Mutating a minibinder against a bacterial VRR-NUC domain protein

Target sequence: MFKNELKEKDIEKYLRDEIKKVGGIAYKFVSPGNAGVPDRLVLLPGRWSFFVELKAPGKKTRAVQDRQIRKIRNLDFSVLIIDSKKQVDDLVKMIKHHLGVDKNNGIHTT

Starting binder: MRVTIWALFLVNGRPKLAQESFEVSSEEELLKVVEKILKENSKFFEALISSEEKEIYLLVSSDGGIEEARKIVSEKFKEYFPGFKVETIEN

All structures and effects described here are computed predictions, plausible but unverified by experiment.

1. Q19I is expected to reduce affinity relative to the starting binder, which is the first template. Binder Gln19, on strand 2, hydrogen-bonds to the backbone of target Ile81. Isoleucine has no side-chain group to make that bond, which may be why the mutant cannot be placed confidently on the target.

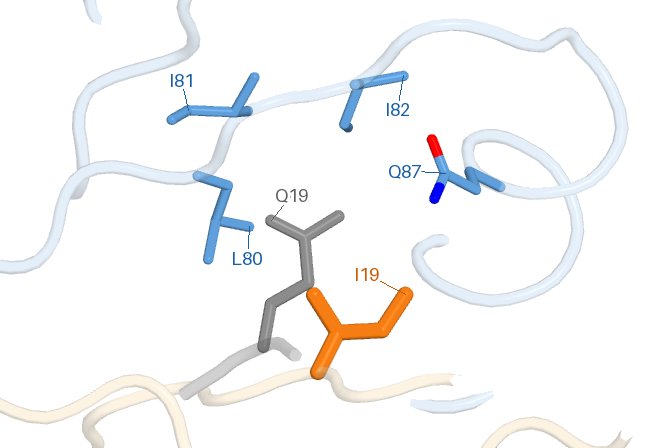
Q19I near target Leu80, Ile81, Ile82 and Gln87, with the old side chain gray, the new one orange and target residues blue. The close-ups each come from a single predicted structure, whose polar contacts are dashed; a bond that most other predictions lack is treated as absent in the text.

2. With Q19L, affinity is also expected to fall. Leucine branches farther from the backbone than isoleucine, yet the binding mode is again uncertain. This points to the lost bond with target Ile81 more than to side-chain shape.

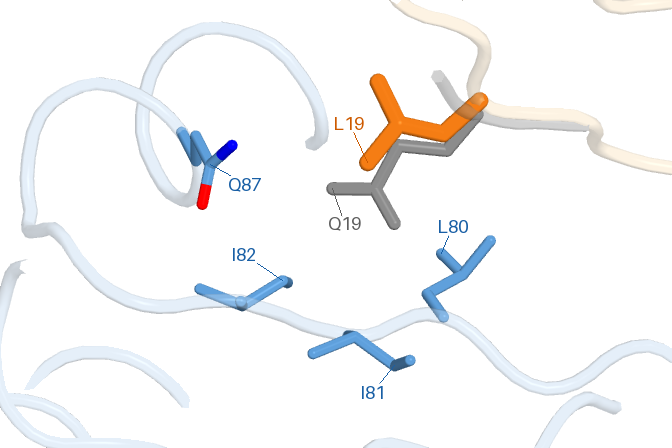
Q19L beside target Leu80, Ile81, Ile82 and Gln87.

3. Q19P is expected to reduce affinity, and no reliable complex emerges. Proline removes the amide that bonds to target Ile81, and its ring may also distort the binder's strand.

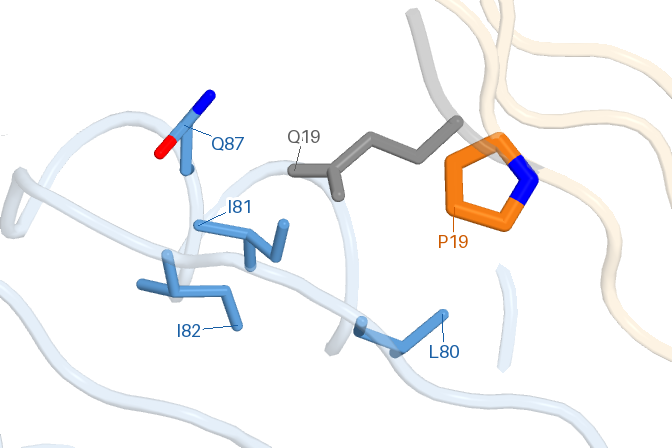
Q19P with target Leu80, Ile81, Ile82 and Gln87.

4. For Q19I+E55Q, the prediction is reduced affinity, with no dependable pose. In the template, Glu55 on strand 3 forms salt bridges with target Lys86 and Lys93 but lies near target Asp90. Glutamine would remove attraction and repulsion alike. Since Q19I is unfavorable alone, all this shows is that E55Q does not rescue it.

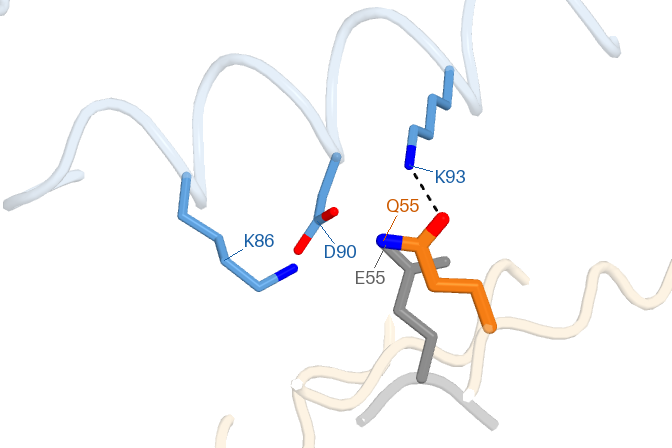
E55Q near target Lys86, Asp90 and Lys93.

5. L17S+L48T is expected to reduce affinity and leaves the binder's placement unresolved. Binder Leu17, on strand 2, rests against target Trp48, Phe50, Leu80 and Met94, while binder Leu48, on helix 2, meets target Asp90 and Met94. Small polar side chains probably cover this largely hydrophobic surface poorly, though either mutation could be responsible.

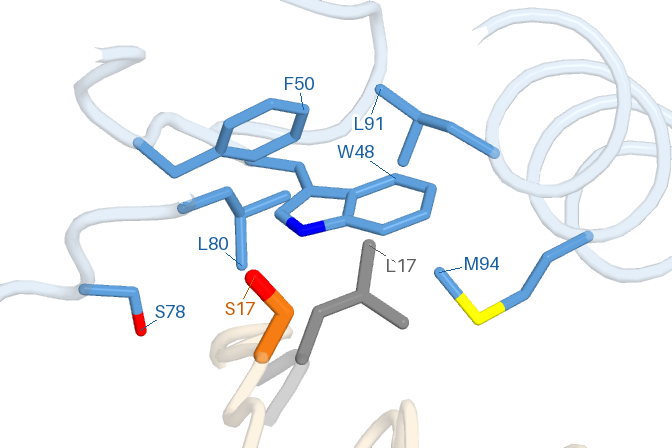
L17S among target Trp48, Phe50, Leu80 and Met94.

6. Reduced affinity is predicted for R2I+K16T, again without a trustworthy complex. The template has salt bridges from Arg2 on strand 1 to target Asp83, and from Lys16 on strand 2 to target Asp76. Neither replacement is charged, suggesting that at least one of these pairings matters.

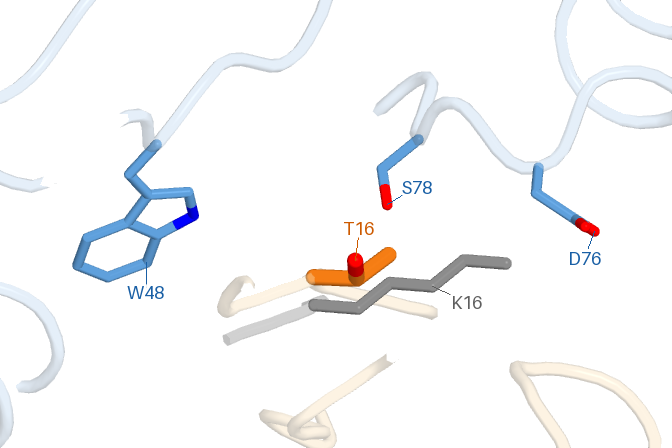
K16T near target Trp48, Asp76 and Ser78.

7. T4S+L17D is expected to reduce affinity, and its docking is uncertain. On strand 1, serine could in principle keep the hydrogen bond from binder Thr4 to target Gln87. The likelier culprit is aspartate, which would put a charge on the hydrophobic patch that binder Leu17 covers, but the pair does not isolate it.

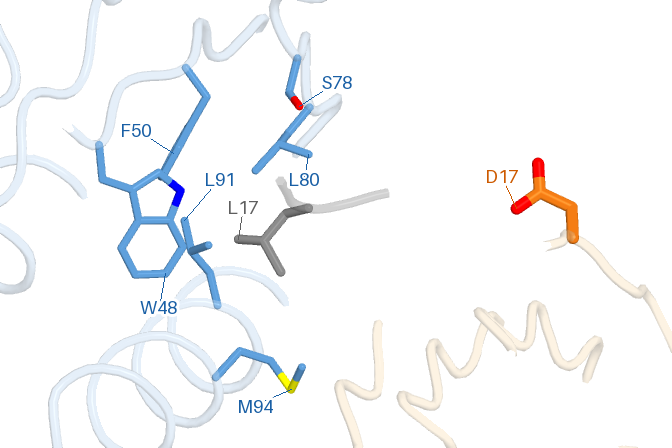
L17D laid onto the template's pose, with target Trp48, Phe50, Leu80 and Met94.

8. Combining K16R+Q19L is predicted to lower affinity, with no well-defined binding mode. Arginine retains the charge that pairs with target Asp76, but leucine cannot hydrogen-bond to target Ile81 through its side chain. Q19L alone could account for the result.

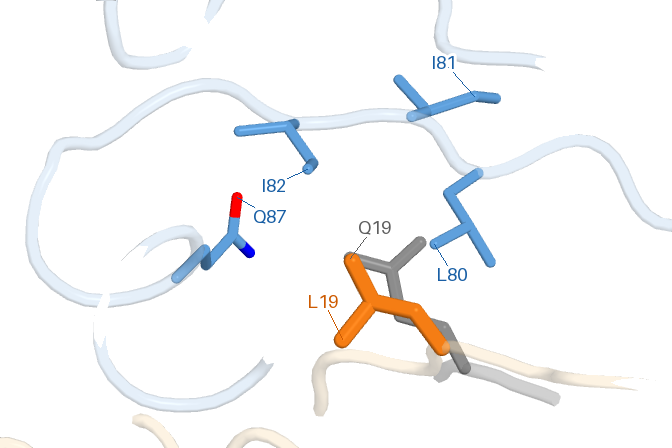
Q19L in the double mutant, near target Leu80, Ile81, Ile82 and Gln87.

9. Q19N is expected to enhance affinity, and this mutant becomes the template. Binder Asn19 keeps the hydrogen bond to the backbone of target Ile81 and adds packing against target Leu80. Taken with the isoleucine, leucine and proline mutants, this suggests that the edge of the target's strand needs a polar partner, and that the shorter amide fits more snugly.

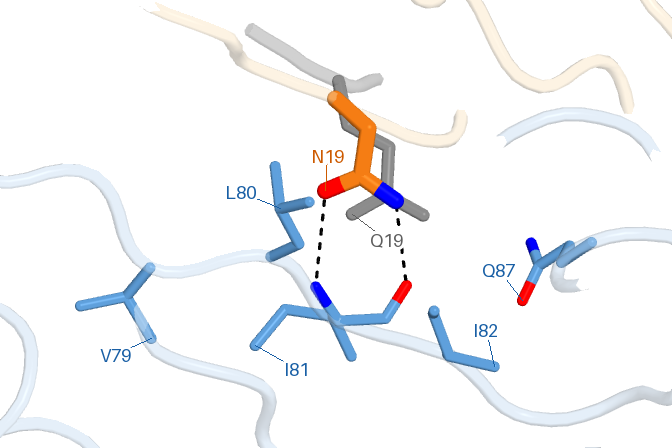
Q19N beside target Val79, Leu80, Ile81 and Ile82.

10. I37F+T88V is expected to enhance affinity greatly, and both mutations join Q19N in the template. Neither position 37 on helix 1 nor position 88 on strand 4 contacts the target consistently, before or after, but the binder shifts. Binder Leu8 gains packing with target Met94, binder Glu20 a salt bridge with target Arg73, and binder Lys43 contact with target Asn74. Hydrogen bonds from binder Trp6 to target Asp90 and from the binder's Pro15 backbone to target Trp48 disappear, as does packing of binder Leu17 against target Phe50. The new side chains may repack the binder and change how it sits, though neither can be credited alone.

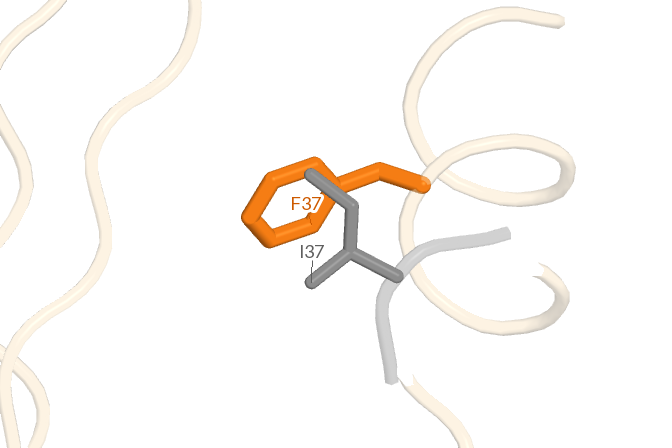
I37F, with the old binder laid onto the new pose and no target residue close enough to draw.

11. For A47S+L59K, a large reduction in affinity is expected. Binder Leu59, on strand 3, lies against target Asp90, Lys93 and Met94. Lysine keeps those contacts and forms a salt bridge with Asp90, but repulsion from target Lys86 and Lys93 may outweigh it. On helix 2, serine loses the faint contact of binder Ala47 with target Asp76. The newly gained contacts of binder Leu8 and Lys43 also go, and either mutation may contribute.

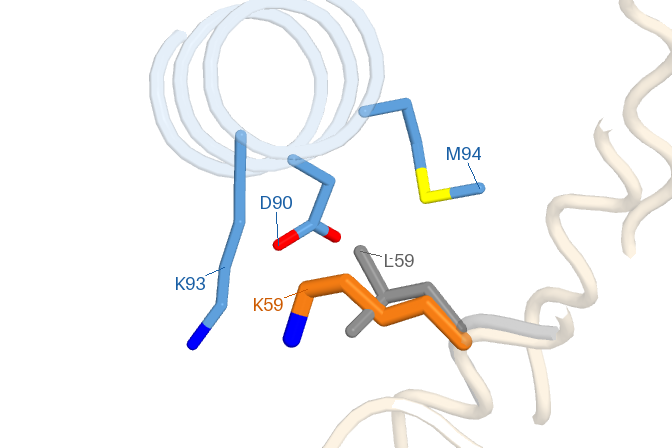
L59K against target Asp90, Lys93 and Met94.

12. R2Y+L59E is expected to reduce affinity. Binder Tyr2 trades the salt bridge with target Asp83 for a hydrogen bond and packing. Binder Glu59 pairs with target Lys93, but sits close to the negative target Asp90 and loses target Met94. Either charge at position 59 thus meets a like charge, so leucine plausibly suits this mixed surface better, although neither substitution is tested alone.

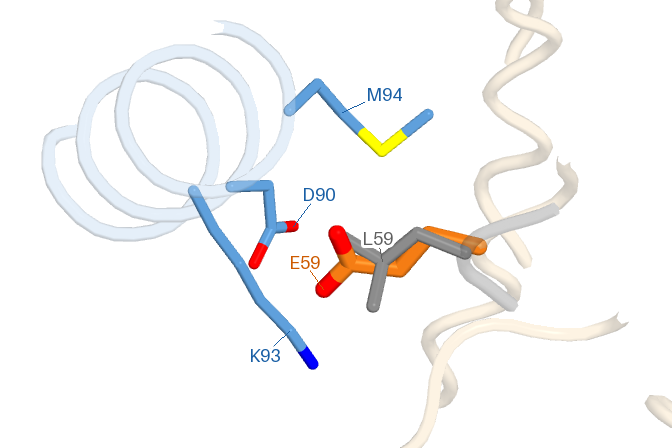
L59E against target Asp90, Lys93 and Met94.

13. R14K+E90L leaves predicted affinity about the same, so the template stays. On strand 2, lysine gives up both the packing and the charge repulsion between binder Arg14 and target Arg47. In a binder loop, Glu90 only grazes target Lys93, whereas Leu90 makes a backbone hydrogen bond with it. These changes may be minor or may cancel.

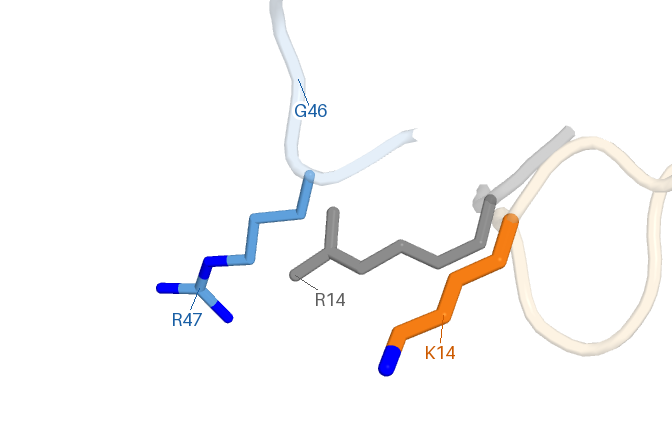
R14K near target Gly46 and Arg47.

14. With P15L, affinity is expected to drop. Leucine at this strand 2 position touches target Trp48 and His98 just as proline does, but binder Leu8 and Leu17 both lose target Met94. Proline may hold the strand in a shape that seats those leucines.

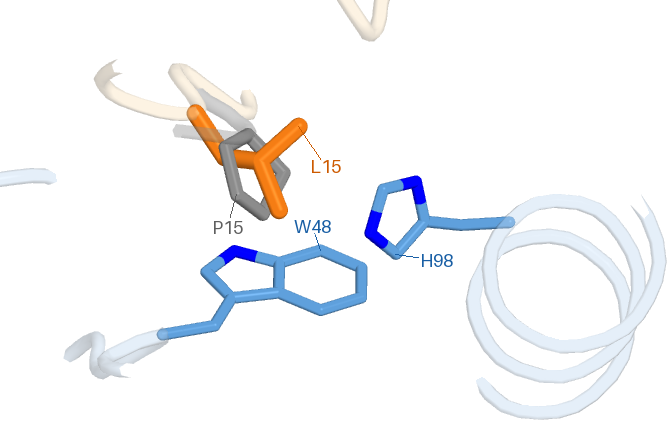
P15L beside target Trp48 and His98.

15. No appreciable change in affinity is expected from L8Y, and it is not carried forward. Binder Leu8, on strand 1, contacts target Trp48, Met94 and His98. Tyrosine loses Trp48 but adds packing with target His97 and a hydrogen bond to His98, apparently an even trade.

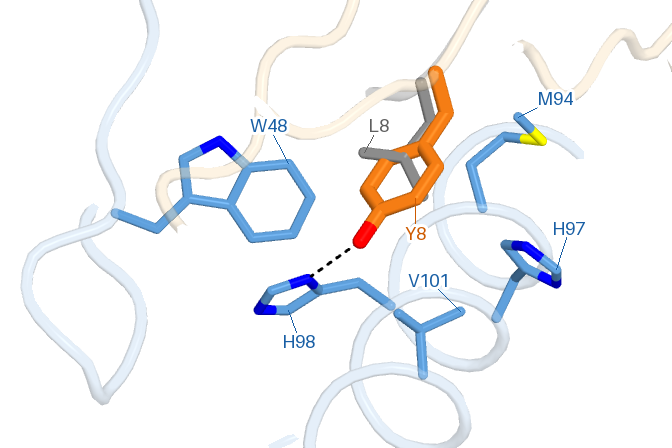
L8Y among target Trp48, Met94, His97 and His98.

16. L8V is expected to reduce affinity. The shorter valine keeps target Met94 but no longer reaches target Trp48 or His98. Gains elsewhere, including binder Leu17 against target Phe50 and a hydrogen bond from binder Glu87 to target His97, do not compensate. Since both leucine and tyrosine extend to His98, reach seems to matter here.

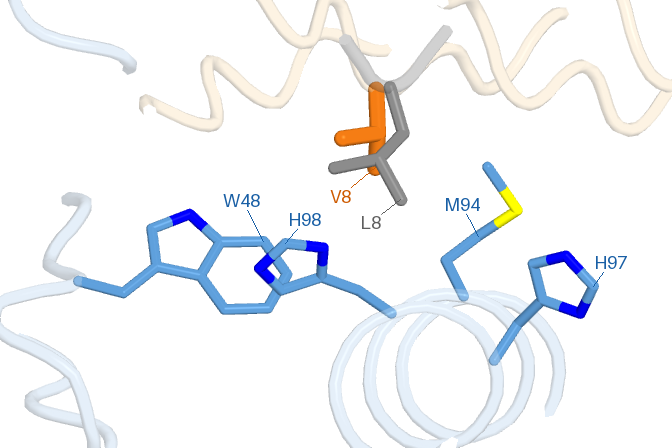
L8V among target Trp48, Met94, His97 and His98.

17. A47L is predicted to reduce affinity sharply. Binder Ala47 only brushes target Asp76, and leucine makes no lasting target contact. The binder shifts, however, reversing the contact gains and losses seen with I37F+T88V. Direct contacts do not explain so large an effect; extra bulk may disturb the packing of helix 2.

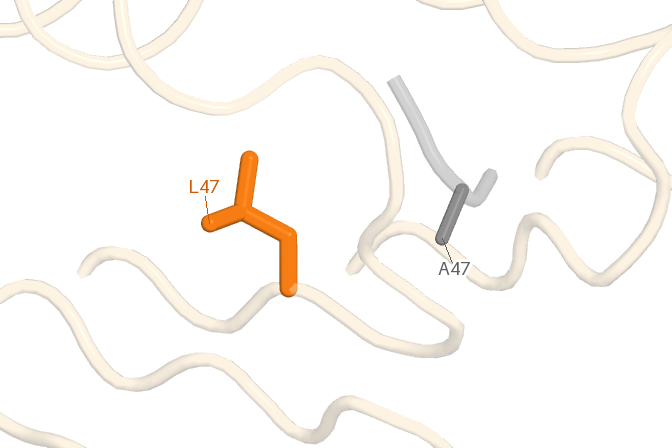
A47L, with the old binder laid onto the new pose and no target residue close enough to draw.

The best design overall is Q19N+I37F+T88V, with a confidently modelled interface and much higher expected affinity than the starting binder.

Final binder: MRVTIWALFLVNGRPKLANESFEVSSEEELLKVVEKFLKENSKFFEALISSEEKEIYLLVSSDGGIEEARKIVSEKFKEYFPGFKVEVIEN

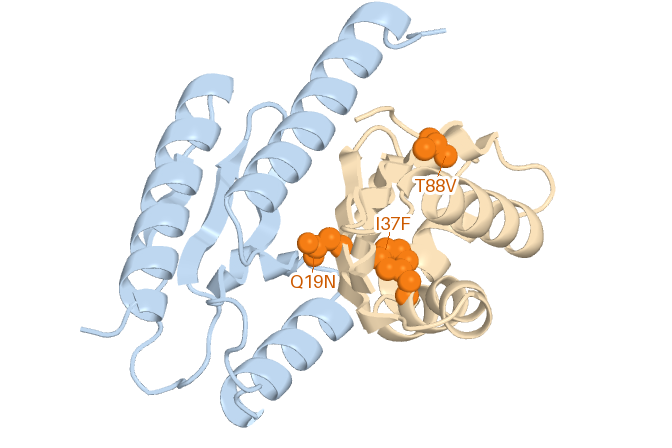
The final complex, with the target pale blue, the binder pale orange and the side chains of Q19N, I37F and T88V as orange spheres.

The predictions favor a binder that covers the target's hydrophobic surface around Trp48, Leu80, Leu91 and Met94, here with binder Trp6, Leu8, Pro15 and Leu17. Position 8 does best with the reach of leucine or tyrosine, and position 15 with proline. Leucine appears preferable at 17 and 59, though that evidence comes from double mutants.

Around this patch, the favored contacts are polar: a short amide at binder position 19 for the backbone of target Ile81, positive residues at binder 2 and 16 for target Asp83 and Asp76, and binder Glu20 opposite target Arg73. Away from the interface, binder Phe37 and Val88 are favored as a pair. The predictions argue against nonpolar residues at binder position 19, a shorter side chain at 8 and leucine at 15 or 47, and more tentatively against small polar or acidic residues at 17 and either charge at 59.